# Substitutions in a minibinder designed against a TfoX N-terminal domain

Target, a TfoX N-terminal domain-containing protein from a Rhodospirillales bacterium: MAGTHVADLQSLISRMAPKMGDGVRLECKRFFSGAAAYADGRIFMTLTPAGLALKLPEHGRATLMAAGGRPLRYFPNAPVKKEYVLCPSELGDEALAHWIALSVTFVQRKP

Starting minibinder, 64 residues: QNKIGILILVYEEEYEGDDFYDEEETREVLSDLVYSLNPNLELIDVFAIKVKSRIIYFLIVRRK

Modelled complex:
């Protein structure tokens, strides 16, 4: 069974791939009750019932929070996932491409 | 009446990969799941078995 989250995230990745530049392999896979995207095998984005979330460096998280982003919790009473921010629902494709590119760069540089 | 014990919780979902689960991100999600059920519980270990197109996690949990 293909979940709606997997299809939606794959569609997003397909739209964003031309905007990313060369040399990065993006993949989308099932991830618990949702989907996750990977850049060269490193998870950077999840789409779950909680929303669309990106791993970002601290400065990026602060900026996106100020622009309407929200903390990610995978379950109602769970801890906040410190490296992630839920994207505001009204981001356009160009803004979203910017944040995705920053996220991909962030996870590729981690140790 | 408080006592320390080991609980085993079973969590099952669809899995379409060939790799056996053992990634850090998945453990964090499972730890969050245990916490969301009861904040006095902590996940101390996970065993996973892939059966056909499903993965079954055995969550080893103890009371804090």
């Amino acid at each position: 069974m293909a979940g709606t989250h997997v299809a939606d995230l794959q569609s997003l990745i397909s739209r964003m791939a031309p905007k990313m530049g060369d040399g990065v392999r993006l993949e989308c896979k099932r991830f618990f009750s949702g989907a996750a995207a990977y850049a060269d095998g490193r998870i950077f984005m999840t789409l779950t019932p909680a929303g669309l979330a990106l791993k970002l460096p601290e400065h990026g998280r602060a900026t996106l929070m100020a622009a309407g982003g929200r903390p990610l919790r995978y379950f109602p009473n769970a801890p906040v996932k410190k490296e992630y921010v839920l994207c505001p629902s009204e981001l356009g494709d160009e803004a979203l491409a910017h944040w995705i590119a920053l996220s991909v760069t962030f996870v590729q540089r981690k140790p | 009446q408080n006592k320390i014990g080991i609980l085993i919780l079973v969590y099952e979902e669809e899995y379409e990969g060939d790799d056996f689960y053992d990634e850090e991100e998945t453990r964090e999600v499972l730890s969050d799941l245990v916490y969301s059920l009861n904040p006095n519980l902590e996940l101390i270990d996970v065993f996973a078995i892939k059966v056909k197109s499903r993965i079954i996690y055995f969550l080893i949990v103890r009371r804090k």

The site centered on the target's loop residues F31 and F32. To one side lay its strand residues K29, R30, Y38 and I43, and to the other a loop carrying Y74, F75, P76, A78, P79 and K81. The starting binder laid its helix across the aromatic residues, while its first strand and the following loop reached the target's F32 and R30.

All structures and outcomes here came from a prediction model rather than from measurement, and real binding may differ. Each step was made on the current lead, the best design up to that point, and compared with it. Substitutions always refer to the binder.

## The binder's helix and the loop before it

Step 1 introduced E13I+E25G+E28R, and the modelled interface deteriorated severely. The variant could not be placed reliably on the target. In the starting binder, loop residue E13 had touched target F32. Helix residue E25 had rested against target F31 and I43, with a salt bridge to K55 and a hydrogen bond to Y84, while binder E28 had paired with target K81. Glycine removes a side chain and tends to destabilize helices, and arginine would face a like charge at K81. Either could have contributed.

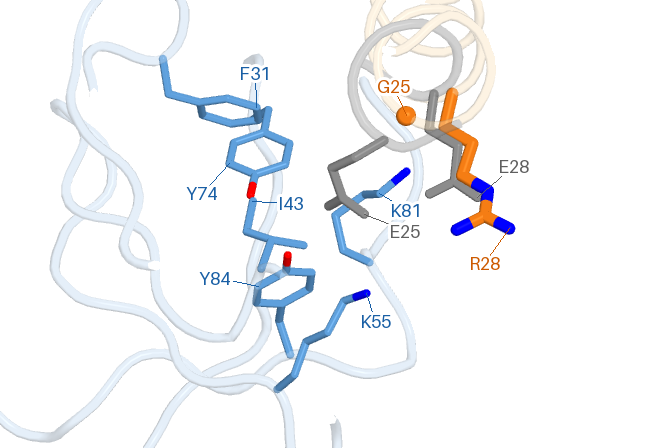
E25G and E28R overlaid on the earlier pose near target F31, I43, K55 and K81, with old side chains in gray, new ones in orange and target residues in blue. Dashes in these pictures mark polar contacts in a single prediction; some don't hold up in repeat predictions, and the text doesn't count them.

In step 2, E14Q+E16D+Y57R was predicted to be harmless but brought no gain. Glutamine at loop position 14 stayed against target R30 without the former salt bridge, and the new D16 grazed the same arginine. On the binder's third strand, position 57 lost its faint contact with target F32. That salt bridge therefore seemed dispensable, and the starting design remained the lead.

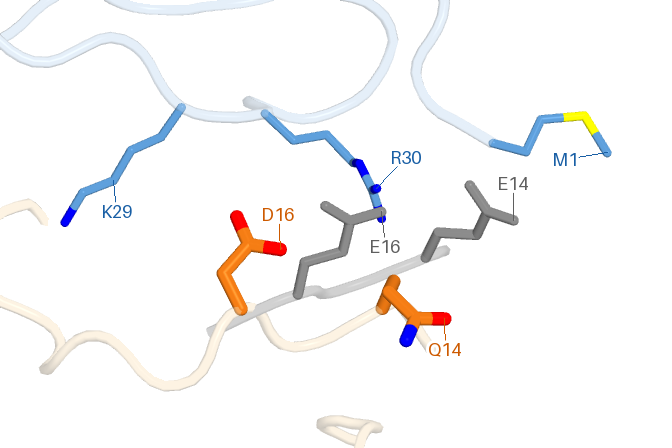
E14Q and E16D beside target M1, K29 and R30.

Y11L+E14G+E16R, in step 3, likewise left predicted binding about where it was and was not retained. Leucine took over the tyrosine's contact with target F32 from the first strand. Binder G14 replaced the salt bridge to target R30 with a backbone hydrogen bond, R16 only brushed that residue, and binder E13 left target F32.

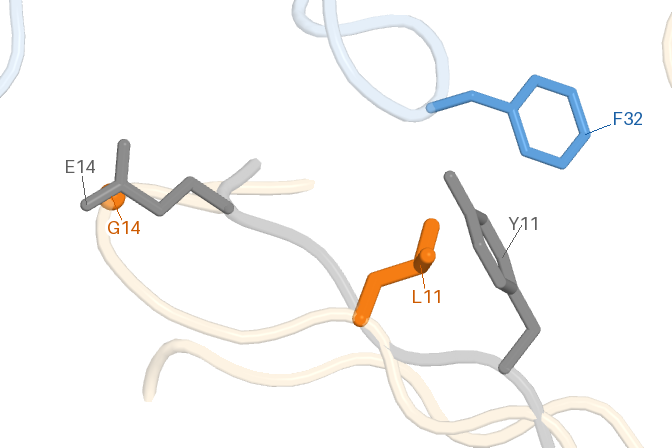
E14G and Y11L near target F32, with the old binder overlaid on the new pose.

Step 4 tested E25L alone, which was predicted to boost binding greatly and became the current lead. Leucine kept the contact with target F31 and gave up those with I43, K55 and Y84. A nonpolar side chain probably suited this surface because it avoided the cost of stripping water from a carboxylate. The interface also rearranged: binder F20 formed a backbone-to-backbone hydrogen bond with target R30, and binder Y21 settled against that arginine. Binder L9 reached target F32 as binder E13 and V29 left it.

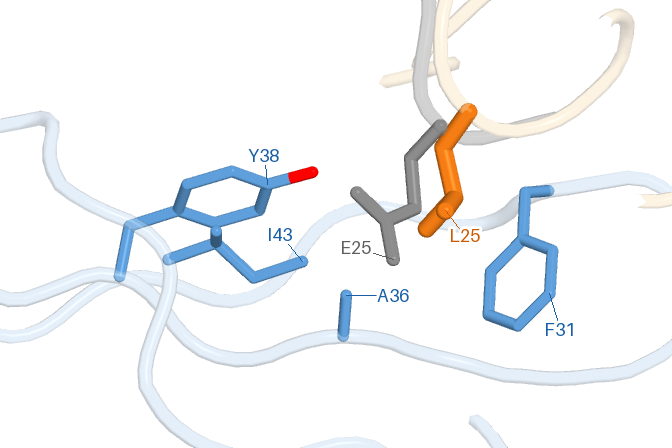
E25L among target F31, A36, Y38 and I43, with the old binder overlaid on the new pose.

## The aromatic patch around target F31 and F32

With V29I in step 5, the modelled interface was essentially unchanged in quality, so valine stayed. This helix position already touched target F31, Y74 and F75. The larger isoleucine added target F32, and binder L25 reached target I43. The patch apparently had room for an extra methyl group without rewarding it.

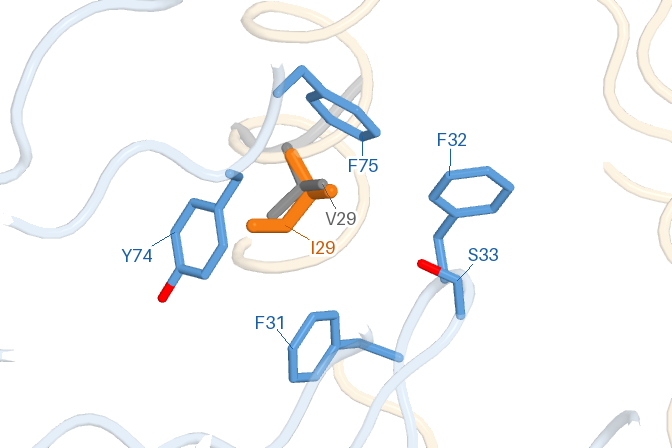
V29I among target F31, F32, Y74 and F75.

Step 6 combined L9Y+E14V+L25I, which was expected neither to help nor to hurt and was set aside. Isoleucine preserved the contact of position 25 with target F31, consistent with a preference for nonpolar bulk there. Tyrosine at strand position 9 no longer reached target F32. Position 14, which in the current lead lay against target M1 and bonded to the backbone of G3, now only skimmed R30. The salt bridge from binder E13 to target R30 and the contact of binder Y21 with target F31 also disappeared, at no evident net cost.

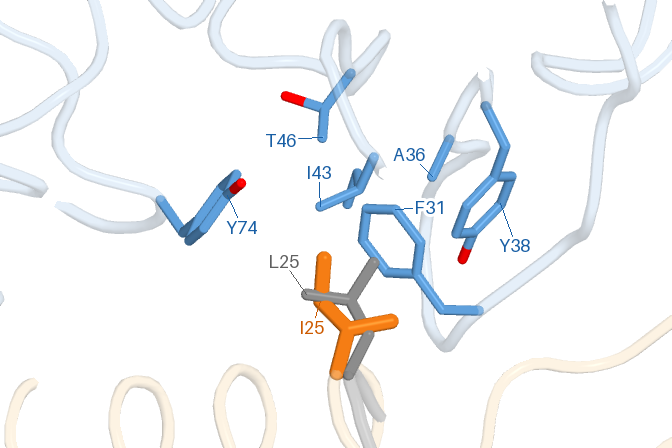
L25I beside target F31, A36, Y38 and I43.

L30W, the only substitution in step 7, was predicted to diminish binding and was dropped. Tryptophan touched target F32 from the helix, as leucine had, but binder T26 and Y57 both lost hold of that ring. New contacts from binder V29 to target F32 and from binder E28 to target K81 did not compensate. The bulky indole may have crowded the neighbors that shared the phenylalanine.

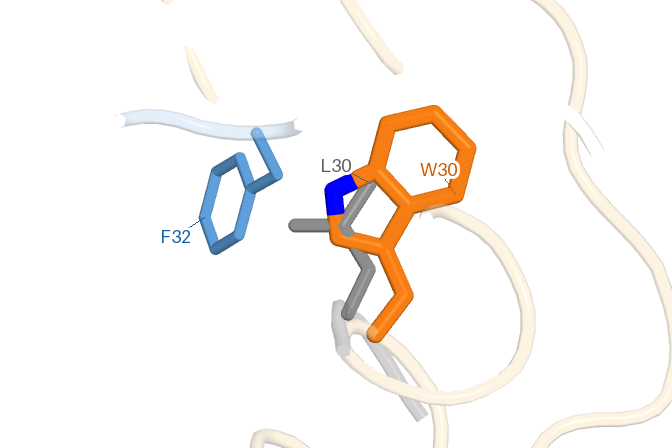
L30W next to target F32.

## The binder's loop along target K29 and R30

In step 8, Y11R+E13D+D19V was expected to help, and all three substitutions were carried forward. Binder D19 had made no lasting contact, whereas valine there nestled against target V6, K29 and R30. Binder R11 kept both the tyrosine's packing against target F32 and its hydrogen bond to that residue's backbone. The shorter D13 preserved the salt bridge to target R30, though not the packing. Binder Y15, L25 and V29 gained target V6, I43 and F32, respectively, while binder D32 left target A78. The new nonpolar contact at position 19 was a plausible source of the gain, but it was not tested alone.

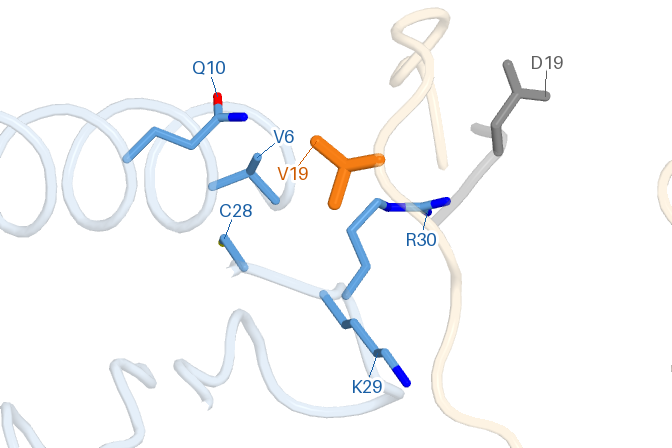
D19V near target V6, Q10, C28, K29 and R30, with the old binder overlaid on the new pose.

The modelled interface improved with E14N+F20P+S53D in step 9, and this variant became the current lead. Proline retained the backbone hydrogen bond from position 20 to target R30 and added contact with target K29. Next door, binder V19 gained target C28 and a backbone hydrogen bond to R30. Proline restricts backbone motion and may have held the loop in a shape that fitted the target's strand. Loop positions 14 and 53 were off the interface before and after, although indirect effects could not be excluded.

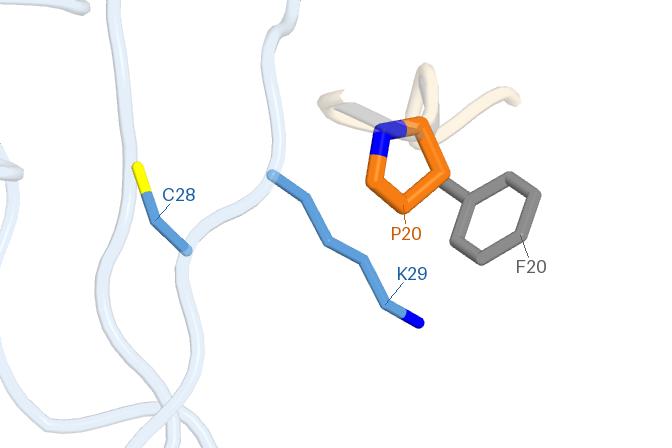
F20P beside target C28 and K29.

Step 10, E16D, made no appreciable difference to predicted binding and was not kept. Neither acid engaged the target from this loop position, and the exchange preserved the charge.

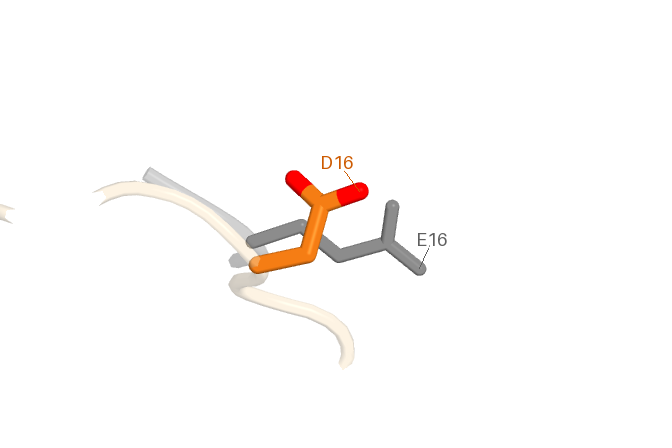
E16D, with no target residue close enough to be drawn.

## The flanks of the site and the binder's framework

D32M in step 11 was predicted to be very harmful, leaving no dependable model of the complex. The binder's aspartate had sat on the helix against target F75 and P79 and formed a salt bridge with target K81. Methionine is longer and uncharged, so it could not maintain that pairing and may have fitted the space poorly. Because it was the sole substitution, it marked position 32 as sensitive.

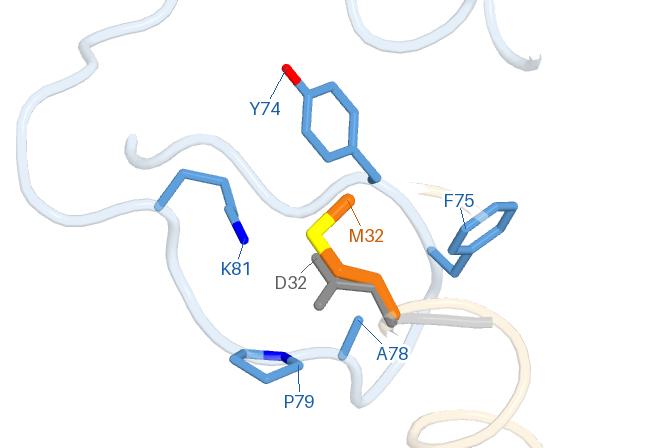
D32M overlaid on the earlier pose near target F75, A78, P79 and K81.

Step 12 made Y21I+K50I+L59I, which was expected to hurt and was discarded. The tyrosine in the binder's loop had spanned target R30 and F31, but isoleucine reached only R30. Binder T26 and V29 also lost target F32, while binder D32 regained target A78. Losing the broad aromatic ring was a likely cause. Strand positions 50 and 59 did not touch the target, though they might have affected the fold.

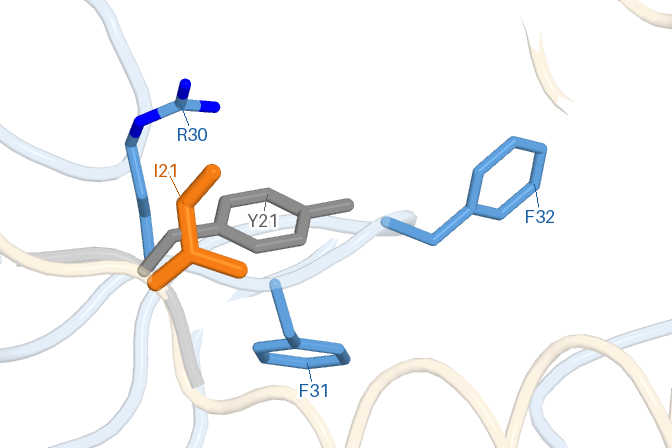
Y21I near target R30, F31 and F32.

P39K, in step 13, was predicted to be harmless, and the lead stood. Both proline and lysine at this loop position stayed clear of the target.

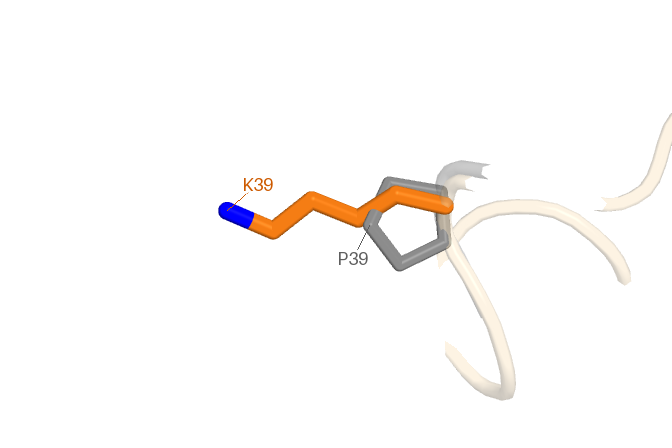
P39K, with no target residue within drawing range.

Under D22N+Y35S+Y57N in step 14, the modelled interface deteriorated, and the variant was abandoned. Asparagine reproduced the contacts of binder D22: packing against target K29, a backbone hydrogen bond with R30 and a hydrogen bond to Y38. Serine at helix position 35, however, lost target P79, and N57 scarcely reached target F32, which binder V29 also left. Removal of the tyrosines offered the more visible explanation, although the lost charge at position 22 could also have mattered.

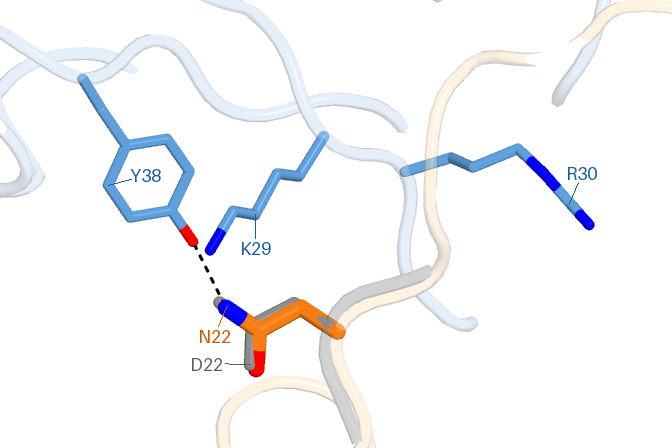
D22N beside target K29, R30 and Y38.

I4G+P20E+T26I, tried in step 15, was predicted to diminish binding sharply. Binder E20 kept the proline's contacts and added a salt bridge to target K29, but lay close to the like-charged E27. Isoleucine at helix position 26 touched target F31 and F32, yet lacked the hydroxyl with which threonine had bonded to the F32 backbone. Binder L9 and R11 lost target F32 altogether. Glycine at position 4, away from the target, may also have weakened the first strand. The added salt bridge did not rescue the combination, which was not kept.

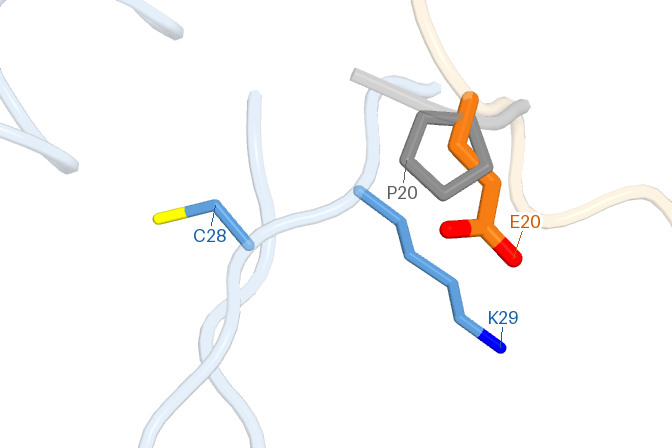
P20E next to target C28 and K29.

Step 16, Y15D+L30Y+S36L, was expected to hurt badly, and the model gave no trustworthy placement. In the current lead, binder Y15 lay against target R30 and binder L30 against target F32. Binder S36, on the helix, touched target A78 and hydrogen-bonded to the backbone of P76, a bond that leucine's side chain cannot make. Tyrosine at position 30 may have caused the crowding suspected with tryptophan, but the effects could not be separated.

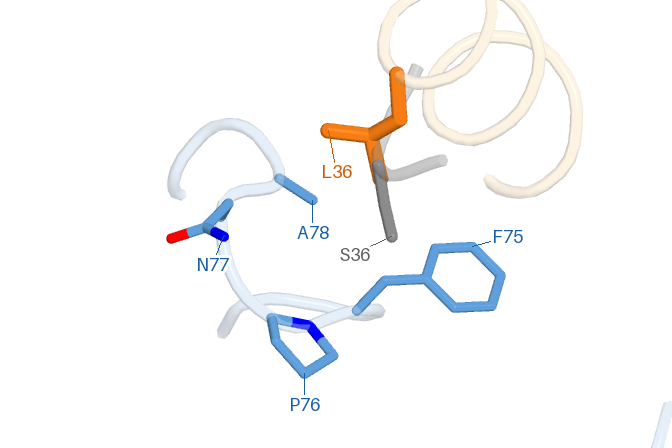
S36L near target F75, P76, N77 and A78.

K52G had a neutral predicted effect in step 17 and was not adopted. This binder loop position was out of contact with the target with or without its side chain.

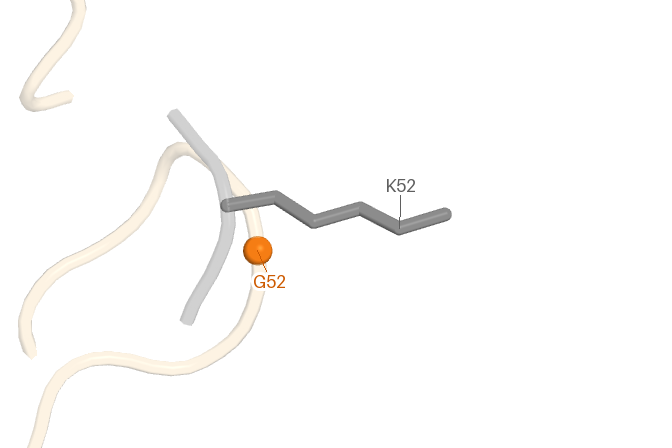
K52G, with no target residue near enough to show.

In step 18, Y15L+D22I+L25V was predicted to be strongly harmful and was rejected. Binder L15 still touched target R30, and V25 still met target F31 and I43. Isoleucine at position 22, by contrast, lost the aspartate's contacts with target K29, R30 and Y38, and binder V19 came away from target V6, C28 and K29. A new salt bridge from binder E23 to target K29 did not offset this, nor did added contacts from the binder's helix to target A78 and K81. The pattern suggested that the loop had partly detached without a small polar residue at position 22.

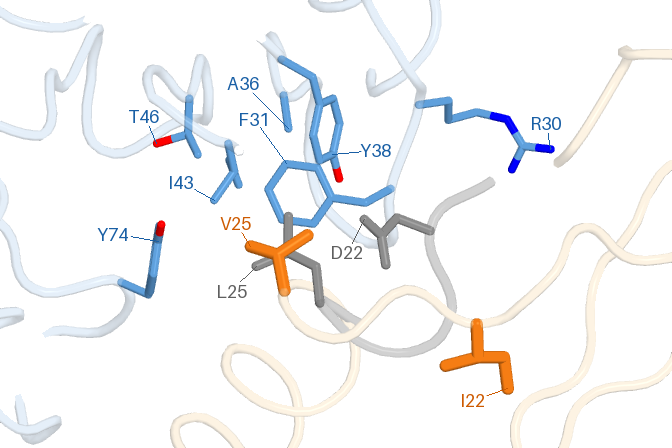
L25V and D22I near target R30, F31, Y38 and I43.

Step 19 introduced F47K, which left the modelled interface neither better nor worse and was not carried forward. Neither residue at this position on the binder's second strand contacted the target.

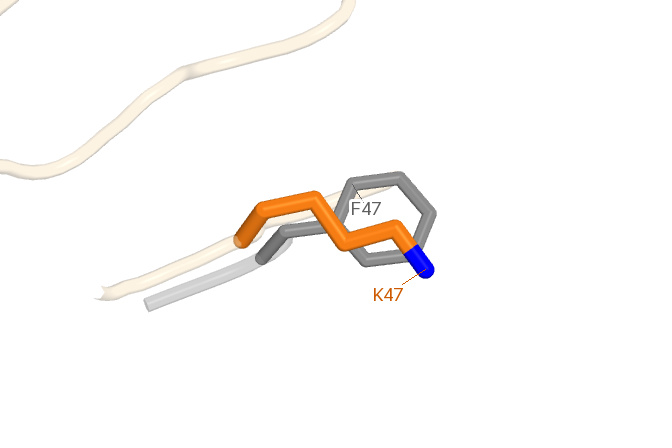
F47K, with no target residue close enough to appear.

## The interface as a whole

The best design overall was the lead from step 9, carrying Y11R+E13D+E14N+D19V+F20P+E25L+S53D. Its interface was modelled with confidence, and it was predicted to bind far better than the starting design.

Final sequence: QNKIGILILVREDNYEGDVPYDEELTREVLSDLVYSLNPNLELIDVFAIKVKDRIIYFLIVRRK

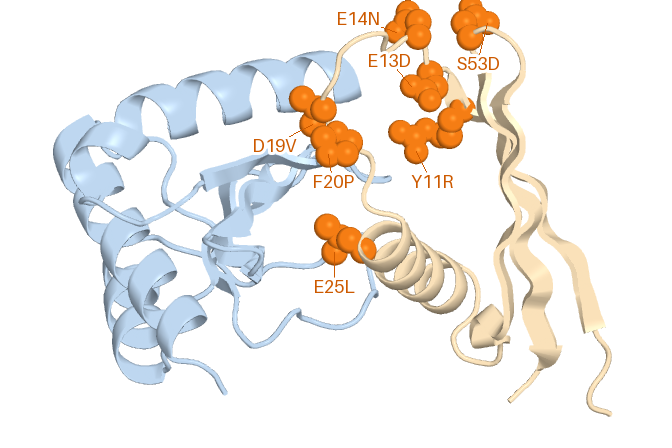
The final complex, with the target in pale blue, the binder in pale orange and side chains that differ from the start as orange spheres.

The predictions favored a nonpolar helix face over the target's F31, F32, Y74 and F75. Leucine at binder position 25 gave the clearest gain, and isoleucine was tolerated there in combination. Valine or isoleucine served at position 29, with leucines at 30 and 33. Binder L9, R11, T26 and Y57 helped enclose target F32, with R11 and T26 also bonding to its backbone.

Along target C28 to R30, the favored binder loop had valine at 19, proline at 20, tyrosine at 21 and a small polar residue at 22, held by backbone hydrogen bonds. Binder D13 and Y15 also engaged target R30. On the opposite flank, the predictions favored aspartate at binder position 32 facing target K81, supported by binder E28, with binder Y35 against target P79 and binder S36 bonded to the backbone of target P76.

The clearest things to avoid were methionine in place of binder D32 and a large aromatic residue at position 30. On the weaker evidence of combined substitutions, the predictions also disfavored glycine at 25, a positive charge at 28, smaller residues at 21 or 35, and nonpolar replacements at 22, 26 or 36. The substitutions tried alone at binder positions 16, 39, 47 and 52 offered no predicted advantage.